Engineer: How does an antibody grip a surface where strand backbone and small hydrophobic patches lie among charged side chains? The target is a TGS domain-containing protein from Gammaproteobacteria.

Its sequence is: GRIMELPKGSTAVDFAYAVPTDVGNSCIACRINRRLAPLSEPLQSGSTVEIVSAPGARPNPTWLNFVVTGKARTHIRHALKLQR

The starting antibody Fv is: VH: QVQLVQSGAEVKKPGSSVKVSCKASGGSSDDYAISWVRQAPGQGLEWMGWIFPLVGTTNYAQKFQGRVIITADESSNTAYMELNSLKSEDTAVYYCAKENVITVTVNGVDRDNLIDIWGQGTMVTVSS VL: DIVLTQTPLSLPVSLGDQASISCRSSQSLLDSDGNNDLHWYLQKPGQSPKLLIYKASNRASGVPDRFSGSGSGTDFTLKISRVEAEDLGVYFCSQTILDRSPTFGAGTKLELK

Folding the sequences together gives this model.
Amino acid sequence: GRIMELPKGSTAVDFAYAVPTDVGNSCIACRINRRLAPLSEPLQSGSTVEIVSAPGARPNPTWLNFVVTGKARTHIRHALKLQR
Amino acid sequence: QVQLVQSGAEVKKPGSSVKVSCKASGGSSDDYAISWVRQAPGQGLEWMGWIFPLVGTTNYAQKFQGRVIITADESSNTAYMELNSLKSEDTAVYYCAKENVITVTVNGVDRDNLIDIWGQGTMVTVSS
Amino acid sequence: DIVLTQTPLSLPVSLGDQASISCRSSQSLLDSDGNNDLHWYLQKPGQSPKLLIYKASNRASGVPDRFSGSGSGTDFTLKISRVEAEDLGVYFCSQTILDRSPTFGAGTKLELK
């Protein structure tokens, strides 16, 4: 597939906020190289990433502890603020 | 073609709890959630929450947060919805339903996000 | 939460009539792929809901072509070209926009005059 460049240390959550669709807020699981993996697992160069999302899912506040991209942080904070 | 079969009707007293089961059989969809939706007599449908059995992740509607517990037993393909501290307004038919999930890669999105297969419903009556 | 407002709430008809049911959404249901995440269900008395139309305009498997859905964004319509006895019941719209909880309209009862 298509190649996407992310900063070193990026996770599946960083990827979810970087793809052309806005599915980050709804992310519930991921597969890395077709293996079910924790959302906090750092991605390796050349990895194949699949995000699983579902309607009604909301960001977990703990995601702020491991995401590295500014886009992910900004969107997560915004979504958590709207939940209040 | 997944089929969802629910446990039988229940009569409960206020303050008690109810646990409704939903057994999936037939088809084999790997990535779906089991949603719970209720319908009070003569009323519309109200989404309560879902569980994604593959990883055990749950999501609850704000209204039911703190009162509902949704679980799954992968070995029996059965999901459960437990509603605590029952009140008369909790009298309703409770449905489980298959809710499709979305998968995303760099190549695109498979947006099959809808609730399509429903169980037969379980009537829960709360009366003193 | 996204509010879906259905009109009318009750629709008396004669068999053979054309019927039209409206669903308005408090927010756009257009997703990033250009699809509308709005669906229609029929619930017959004593039965669970059955999917009729998904993504605004696509008929579910086994649904007769007298059912059609249309609309985009916030305004959606379900039409029945010739009402048959088996079509009587309550019609619900619902939405499954990705980062929102699913919600349902209050329903429209299609009933004989």
């Amino acid at each position: 597939g298509r190649i996407m460049e992310l900063p070193k240390g990026s996770t599946a959550v960083d990827f979810a906020y970087a793809v052309p669709t806005d599915v980050g807020n709804s992310c519930i699981a991921c597969r890395i190289n077709r293996r079910l993996a924790p959302l906090s697992e750092p991605l390796q160069s050349g990895s194949t990433v699949e995000i699983v999302s579902a309607p009604g899912a909301r960001p977990n506040p703990t995601w702020l502890n491991f995401v590295v991209t500014g886009k992910a942080r900004t969107h997560i904070r915004h979504a958590l603020k709207l939940q209040r | 073609q997944v089929q969802l079969v629910q446990s039988g009707a229940e009569v409960k007293k206020p303050g008690s709890s109810v646990k409704v089961s939903c057994k999936a059989s037939g088809g084999s969809s790997d990535d779906y959630a089991i949603s719970w939706v209720r319908q009070a007599p003569g009323q519309g449908l109200e989404w309560m929450g879902w569980i994604f059995p593959l990883v055990g992740t749950t999501n609850y509607a704000q209204k039911f947060q703190g009162r509902v517990i949704i679980t799954a037993d992968e070995s029996s393909n059965t999901a459960y919805m437990e509603l605590n501290s029952l009140k008369s307004e909790d009298t309703a038919v409770y449905y489980c339903a298959k809710e499709n999930v979305i998968t995303v890669t760099v190549n695109g999105v498979d947006r099959d996000n809808l609730i399509d297969i429903w169980g037969q419903g379980t009537m829960v009556t709360v009366s003193s | 939460d996204i509010v879906l407002t259905q009109t009318p709430l009750s629709l008396p008809v004669s068999l053979g009539d054309q019927a039209s049911i409206s669903c308005r959404s408090s927010q756009s249901l257009l997703d990033s792929d250009g699809n509308n995440d709005l669906h229609w269900y029929l619930q017959k008395p004593g039965q669970s809901p059955k999917l009729l139309i998904y993504k605004a305009s696509n008929r579910a498997s086994g649904v007769p072509d007298r059912f059609s859905g249309s609309g985009s964004g916030t305004d959606f319509t379900l039409k029945i070209s010739r009402v048959e006895a088996e079509d009587l019941g309550v019609y619900f719209c619902s939405q499954t926009i990705l980062d929102r909880s699913p919600t349902f309209g209050a329903g429209t009862k299609l009933e004989l005059k």

Analyst: It has to cover the nonpolar patches while satisfying the polar groups around them. Every structure and binding effect here is predicted by computer, with none measured. Numbering runs sequentially along each chain. Antibody residues carry HC or LC, for heavy or light chain, and the rest are the target's.

At the start, CDR-H3 makes backbone hydrogen bonds with the strand residues I51 and S53. CDR-H2 covers I28, L36 and V52, and CDR-L3 lies across a helix and the loop around P55.

Engineer: With that as the baseline, what does LC L98M do?

Analyst: It is predicted to bind more weakly, so the baseline stays. LC L98, in CDR-L3, rests against V23, S26, A54 and P55, with backbone hydrogen bonds to S26 and G56. The methionine variant yields no reliable pose, so I can only suggest that a flexible, unbranched chain fits less well.

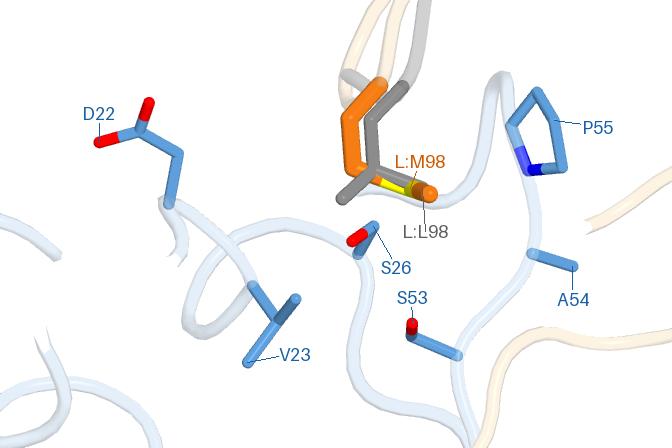
LC L98M near target D22, V23, S26, S53, A54 and P55, with the old side chain gray, the new one orange and the target blue. These views use one predicted model apiece and draw its polar contacts as dashes; the text counts only contacts that most of the models share.

Engineer: What about HC T57V/D112N?

Analyst: This variant is predicted to bind more tightly and becomes the baseline. In CDR-H2, HC T57 only grazes I28, whereas valine sits against it, and HC V55 gains contact with A29. Swapping a hydroxyl for a methyl plausibly suits this hydrophobic patch. HC 112 has no persistent target contact either way, though removing its charge could also matter.

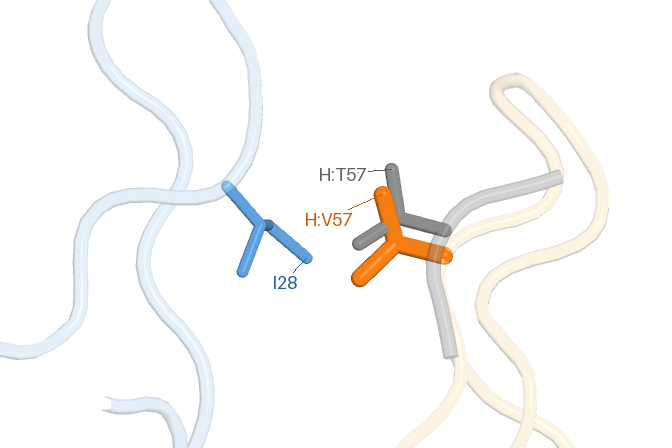
HC T57V beside target I28.

Engineer: And HC L54Y/N100Y?

Analyst: The pair is predicted to bind far more weakly and is dropped. HC L54 in CDR-H2 leans on L36, and HC N100 in CDR-H3 skims P55. Two large rings may crowd the interface, but without a dependable pose I cannot blame either.

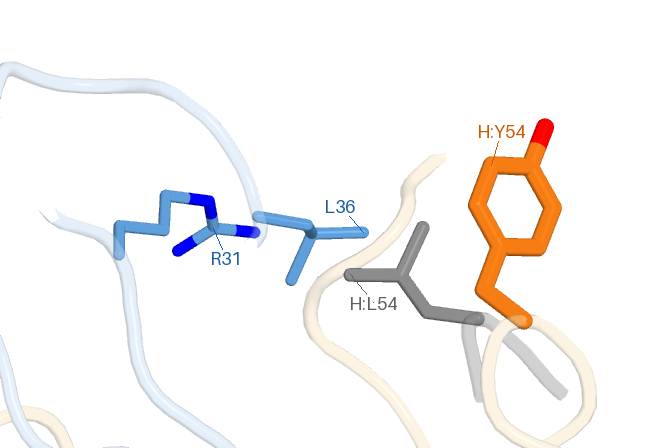
HC L54Y with target R31 and L36.

Engineer: How does HC I102V/V106I fare in CDR-H3?

Analyst: It is predicted to bind more tightly, and both mutations carry forward. HC V102 keeps the backbone hydrogen bond to S53 but gives up packing there, while LC L98 gains it. HC I106 trades F15 for I3 and M4, retaining R2. Longer reach may help, but the two effects are not separated.

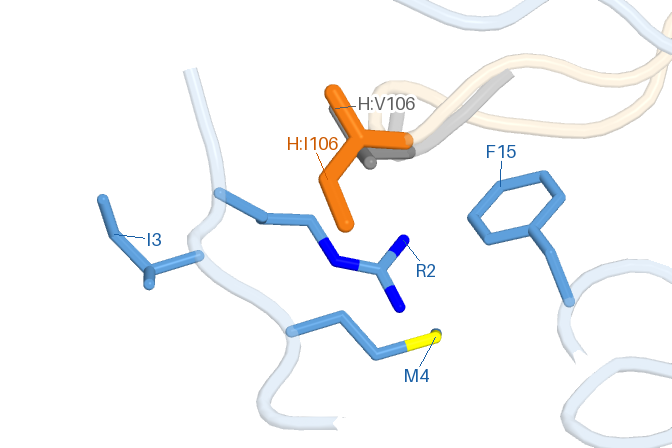
HC V106I among target R2, I3, M4 and F15.

Engineer: What happens with HC I106A?

Analyst: Predicted binding is about the same, and isoleucine stays. Alanine only brushes G1, R2, F15 and V49, while LC P102 picks up P55. Apparently the isoleucine's contacts with R2, I3 and M4 add little overall.

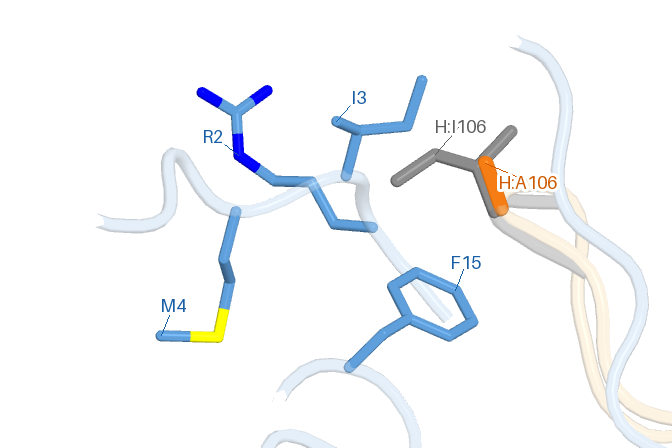
HC I106A with target R2, I3, M4 and F15.

Engineer: What about HC E99M, at the base of CDR-H3?

Analyst: Methionine is predicted to bind more tightly and joins the baseline. Both side chains lie against P55, but a proline ring offers a carboxylate no hydrogen bond, so an uncharged partner probably suits it better. HC V102 gains packing with S53 and LC P102 with P55, although LC L98 loses its hydrogen bond to S26.

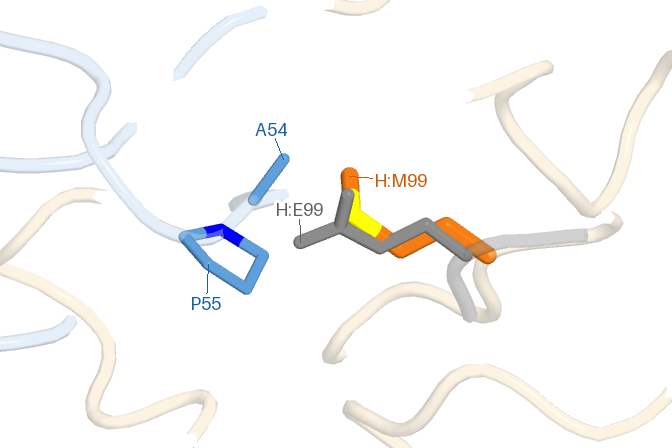
HC E99M next to target A54 and P55.

Engineer: And HC D30V with LC D31F, both in first CDR loops?

Analyst: The prediction is essentially unchanged, so neither is kept. HC V30 just reaches R31, where aspartate had no lasting contact, and LC F31 meets T21 instead of grazing D22. Meanwhile HC R111 loses its salt bridge to D22 and LC L98 loses V23, so gains and losses may cancel.

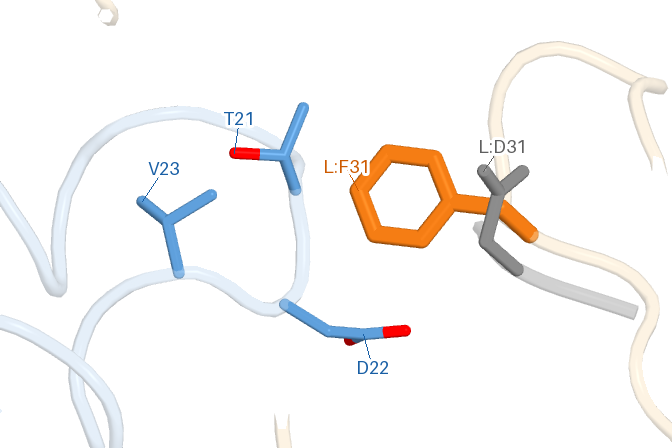
LC D31F near target T21, D22 and V23.

Engineer: What does HC L54A/I106F do?

Analyst: It is predicted to bind more tightly, making it the new baseline. HC F106 exchanges packing against R2, I3 and M4 for F15 and V49, and forms a backbone hydrogen bond with R2. An aromatic ring is a natural partner for those hydrophobic residues. HC A54 largely lets go of L36, and HC N113 loses P55. The ring is an attractive explanation, but the smaller HC 54 could contribute too.

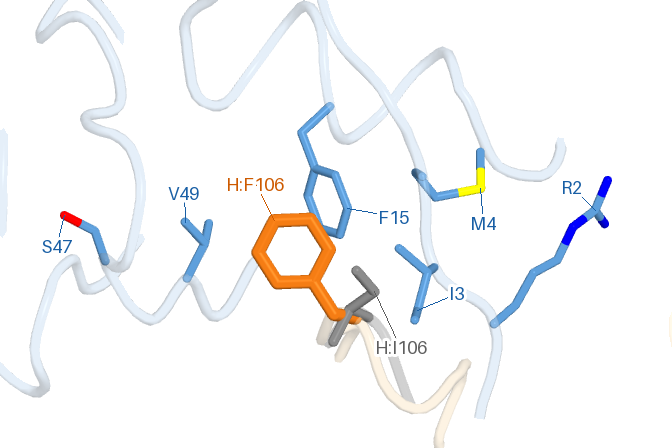
HC I106F with target R2, I3, M4, F15, S47 and V49.

Engineer: Suppose we combine HC F106A with LC T96S?

Analyst: That variant is predicted to bind much more weakly and is set aside. Alanine still touches R2 but loses the backbone bond, F15 and V49, and HC V104 also leaves F15. In CDR-L3, serine loses LC T96's faint contact with P55. Since alanine could replace isoleucine earlier, phenylalanine may supply something isoleucine does not, though the accompanying mutations cloud that comparison.

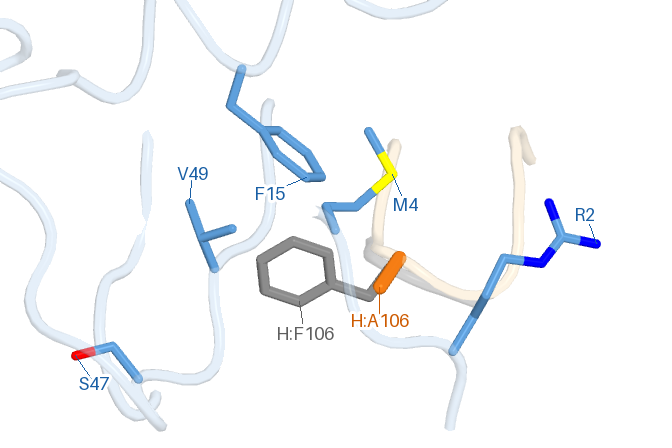
HC F106A with target R2, M4, F15, S47 and V49.

Engineer: How about HC V55R/T105Q?

Analyst: It is predicted to bind more weakly, and the baseline holds. Arginine swaps valine's packing against A29 and L36 for a hydrogen bond to the A37 backbone. Glutamine, in CDR-H3, keeps threonine's contact with E50 and adds a hydrogen bond. However, HC V104 loses F15 and HC F106 loses V49. Polar bonds compete with water and may not repay the lost hydrophobic contact.

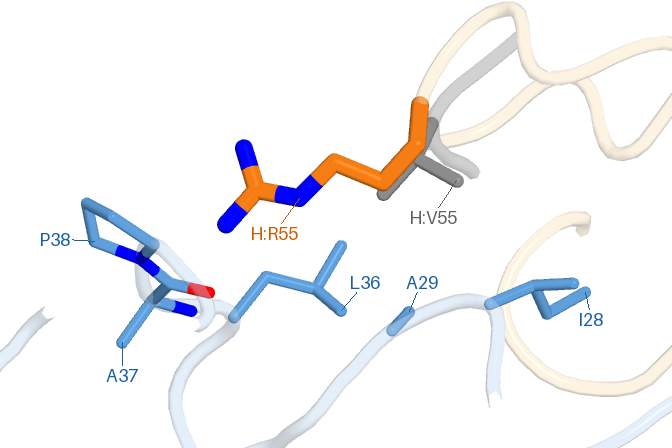
HC V55R near target I28, A29, L36, A37 and P38.

Engineer: And HC M99Y?

Analyst: Tyrosine is predicted to bind far more weakly, so methionine remains. It still contacts P55, and HC N113 regains that proline as LC P102 loses it. Those shifts hardly explain so large a drop. Perhaps a rigid ring with a hydroxyl fits poorly where a pliable nonpolar chain can settle.

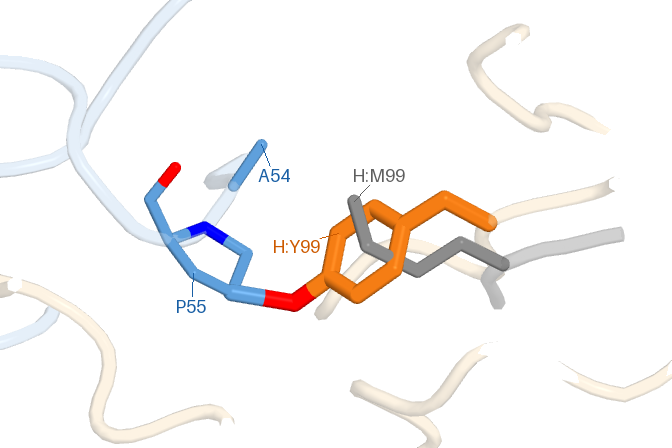
HC M99Y beside target A54 and P55.

Engineer: What comes of HC V57G with LC L98N?

Analyst: Together they are predicted to bind much more weakly, and neither is adopted. Glycine abandons I28. Asparagine keeps the G56 backbone bond and hydrogen-bonds to S26 and S53, but forfeits leucine's broad packing, including V23, A54 and P55. HC V102 loses packing with S53 and HC V104 with F15. Stripping two hydrophobic contacts is a likely cause, with their shares unknown.

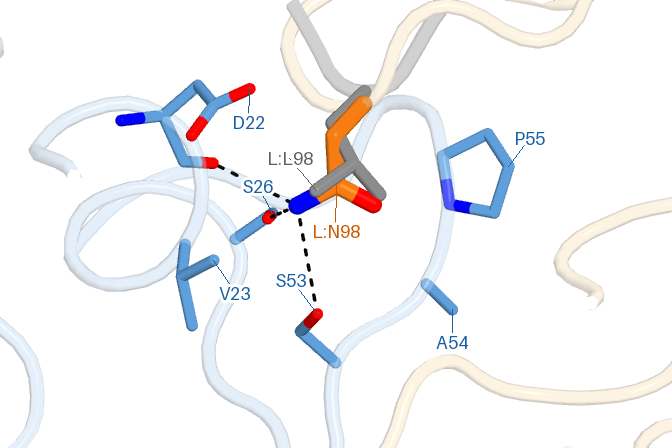
LC L98N among target D22, V23, S26, S53, A54 and P55.

Engineer: What about HC N59M with LC T96V?

Analyst: This combination is predicted to bind more weakly, leaving the baseline in place. In CDR-H2, methionine lies against G56 and A57 but cannot reproduce asparagine's hydrogen bond to the G56 backbone. LC V96 moves onto P55 as LC P102 comes off it. Extra nonpolar contact may be poor compensation for that bond.

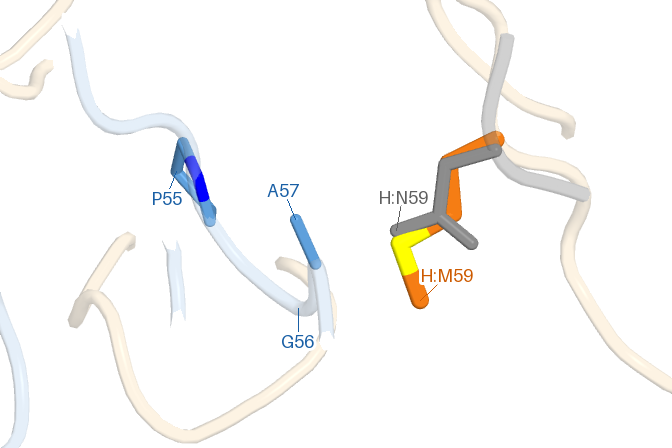
HC N59M with target P55, G56 and A57.

Engineer: And HC N107F, in CDR-H3?

Analyst: Binding is predicted to stay much the same, so asparagine is retained. In this baseline it only skims G1 and R2, and phenylalanine finds no stable contact. The position seems peripheral.

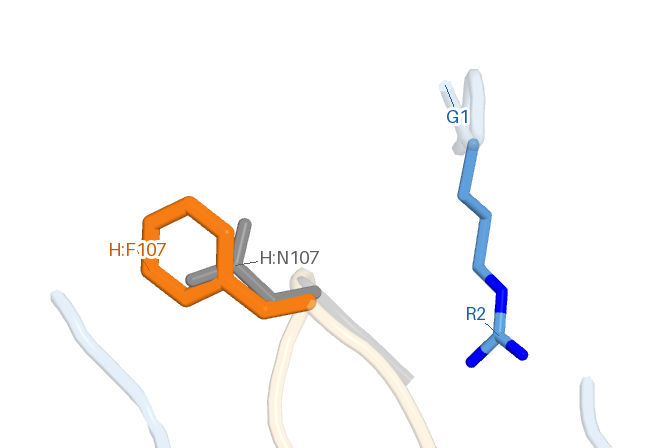
HC N107F near target G1 and R2.

Engineer: What does HC V57L/T103H give?

Analyst: A variant predicted to bind more weakly, which is not kept. Leucine still covers I28, and histidine in CDR-H3 adds a hydrogen bond to threonine's contact with E50. Elsewhere, HC V104 loses F15, LC L98 loses S26, and the contacts around P55 reshuffle. Either larger side chain could be nudging the loops out of place.

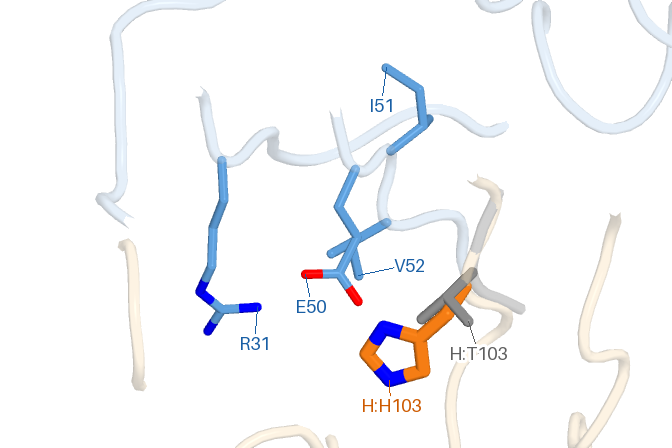
HC T103H with target R31, E50, I51 and V52.

Engineer: How does LC L98I/S101G compare?

Analyst: It is predicted to bind about as tightly, and the baseline is unchanged. Isoleucine preserves leucine's packing except at D22, keeps the G56 bond and restores the backbone bond to S26. LC 101 only brushes the target as serine or glycine. LC S32 shifts from P20 to hydrogen-bond with D22, while HC V104 loses V23. A branched aliphatic of the same size appears acceptable.

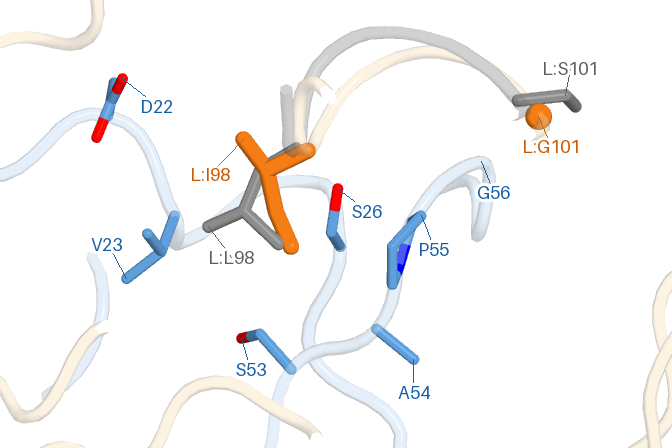
LC L98I/S101G near target D22, V23, S26, S53, A54, P55 and G56.

Engineer: And LC S32G/L98F?

Analyst: That pair is predicted to bind far more weakly and is discarded. In CDR-L1, glycine trades serine's contact with P20 for a backbone hydrogen bond to D22. Phenylalanine keeps only V23 and loses the G56 bond, while HC V104 leaves F15 and HC F106 leaves V49. The ring may be too bulky here, though glycine could share responsibility.

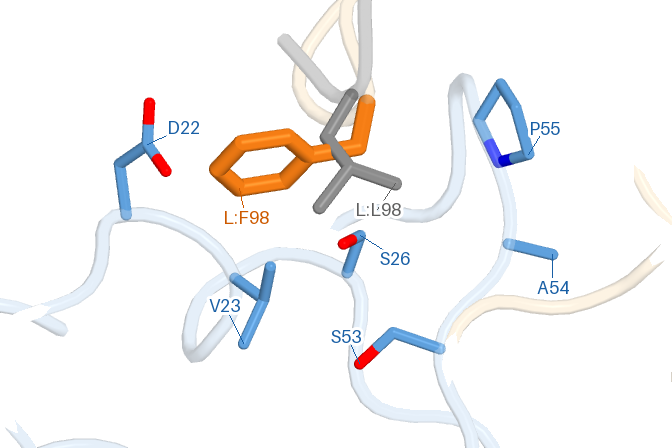
LC L98F with target D22, V23, S26, S53, A54 and P55.

Engineer: Which design comes out best overall?

Analyst: The one carrying HC L54A/T57V/E99M/I102V/V106F/D112N, with the light chain unaltered. It is predicted to bind far more tightly than the start, with a confidently modelled interface.

Its sequence is: VH: QVQLVQSGAEVKKPGSSVKVSCKASGGSSDDYAISWVRQAPGQGLEWMGWIFPAVGVTNYAQKFQGRVIITADESSNTAYMELNSLKSEDTAVYYCAKMNVVTVTFNGVDRNNLIDIWGQGTMVTVSS VL: DIVLTQTPLSLPVSLGDQASISCRSSQSLLDSDGNNDLHWYLQKPGQSPKLLIYKASNRASGVPDRFSGSGSGTDFTLKISRVEAEDLGVYFCSQTILDRSPTFGAGTKLELK

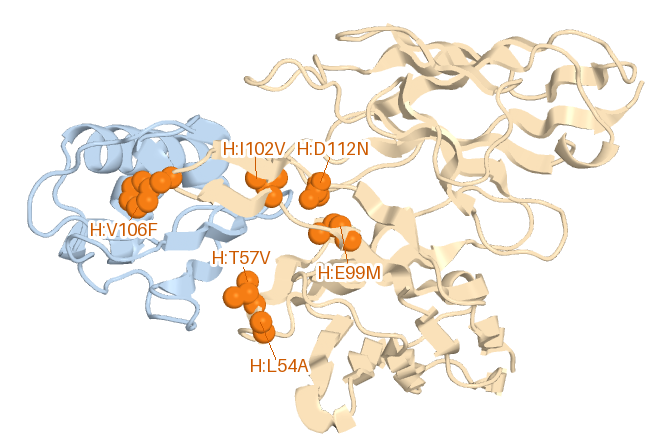
The whole final complex, with the target pale blue, the binder pale orange and side chains that differ from the start as orange spheres.

Engineer: So what does this target want from a binder?

Analyst: The predictions favor backbone pairing supported by well-sized hydrophobic side chains. HC V102, V104 and F106 bond to the backbone of S53, I51 and R2, with the latter two antibody residues also covering F15. HC W50, F52, V55 and V57 cover the patch formed by I28, A29, L36 and V52. P55 favors flexible, nonpolar methionine at HC 99, and LC 98 suits leucine or isoleucine. Polar partners remain in HC N59 for the G56 backbone, HC D31 for R31 and HC R111 for D22.

The predictions argue against tyrosine at HC 99 and methionine at LC 98. Less certainly, since these come from paired mutations, they discourage rings at LC 98 or HC 54 and 100, shrinking HC F106, and trading hydrophobic packing for new hydrogen bonds.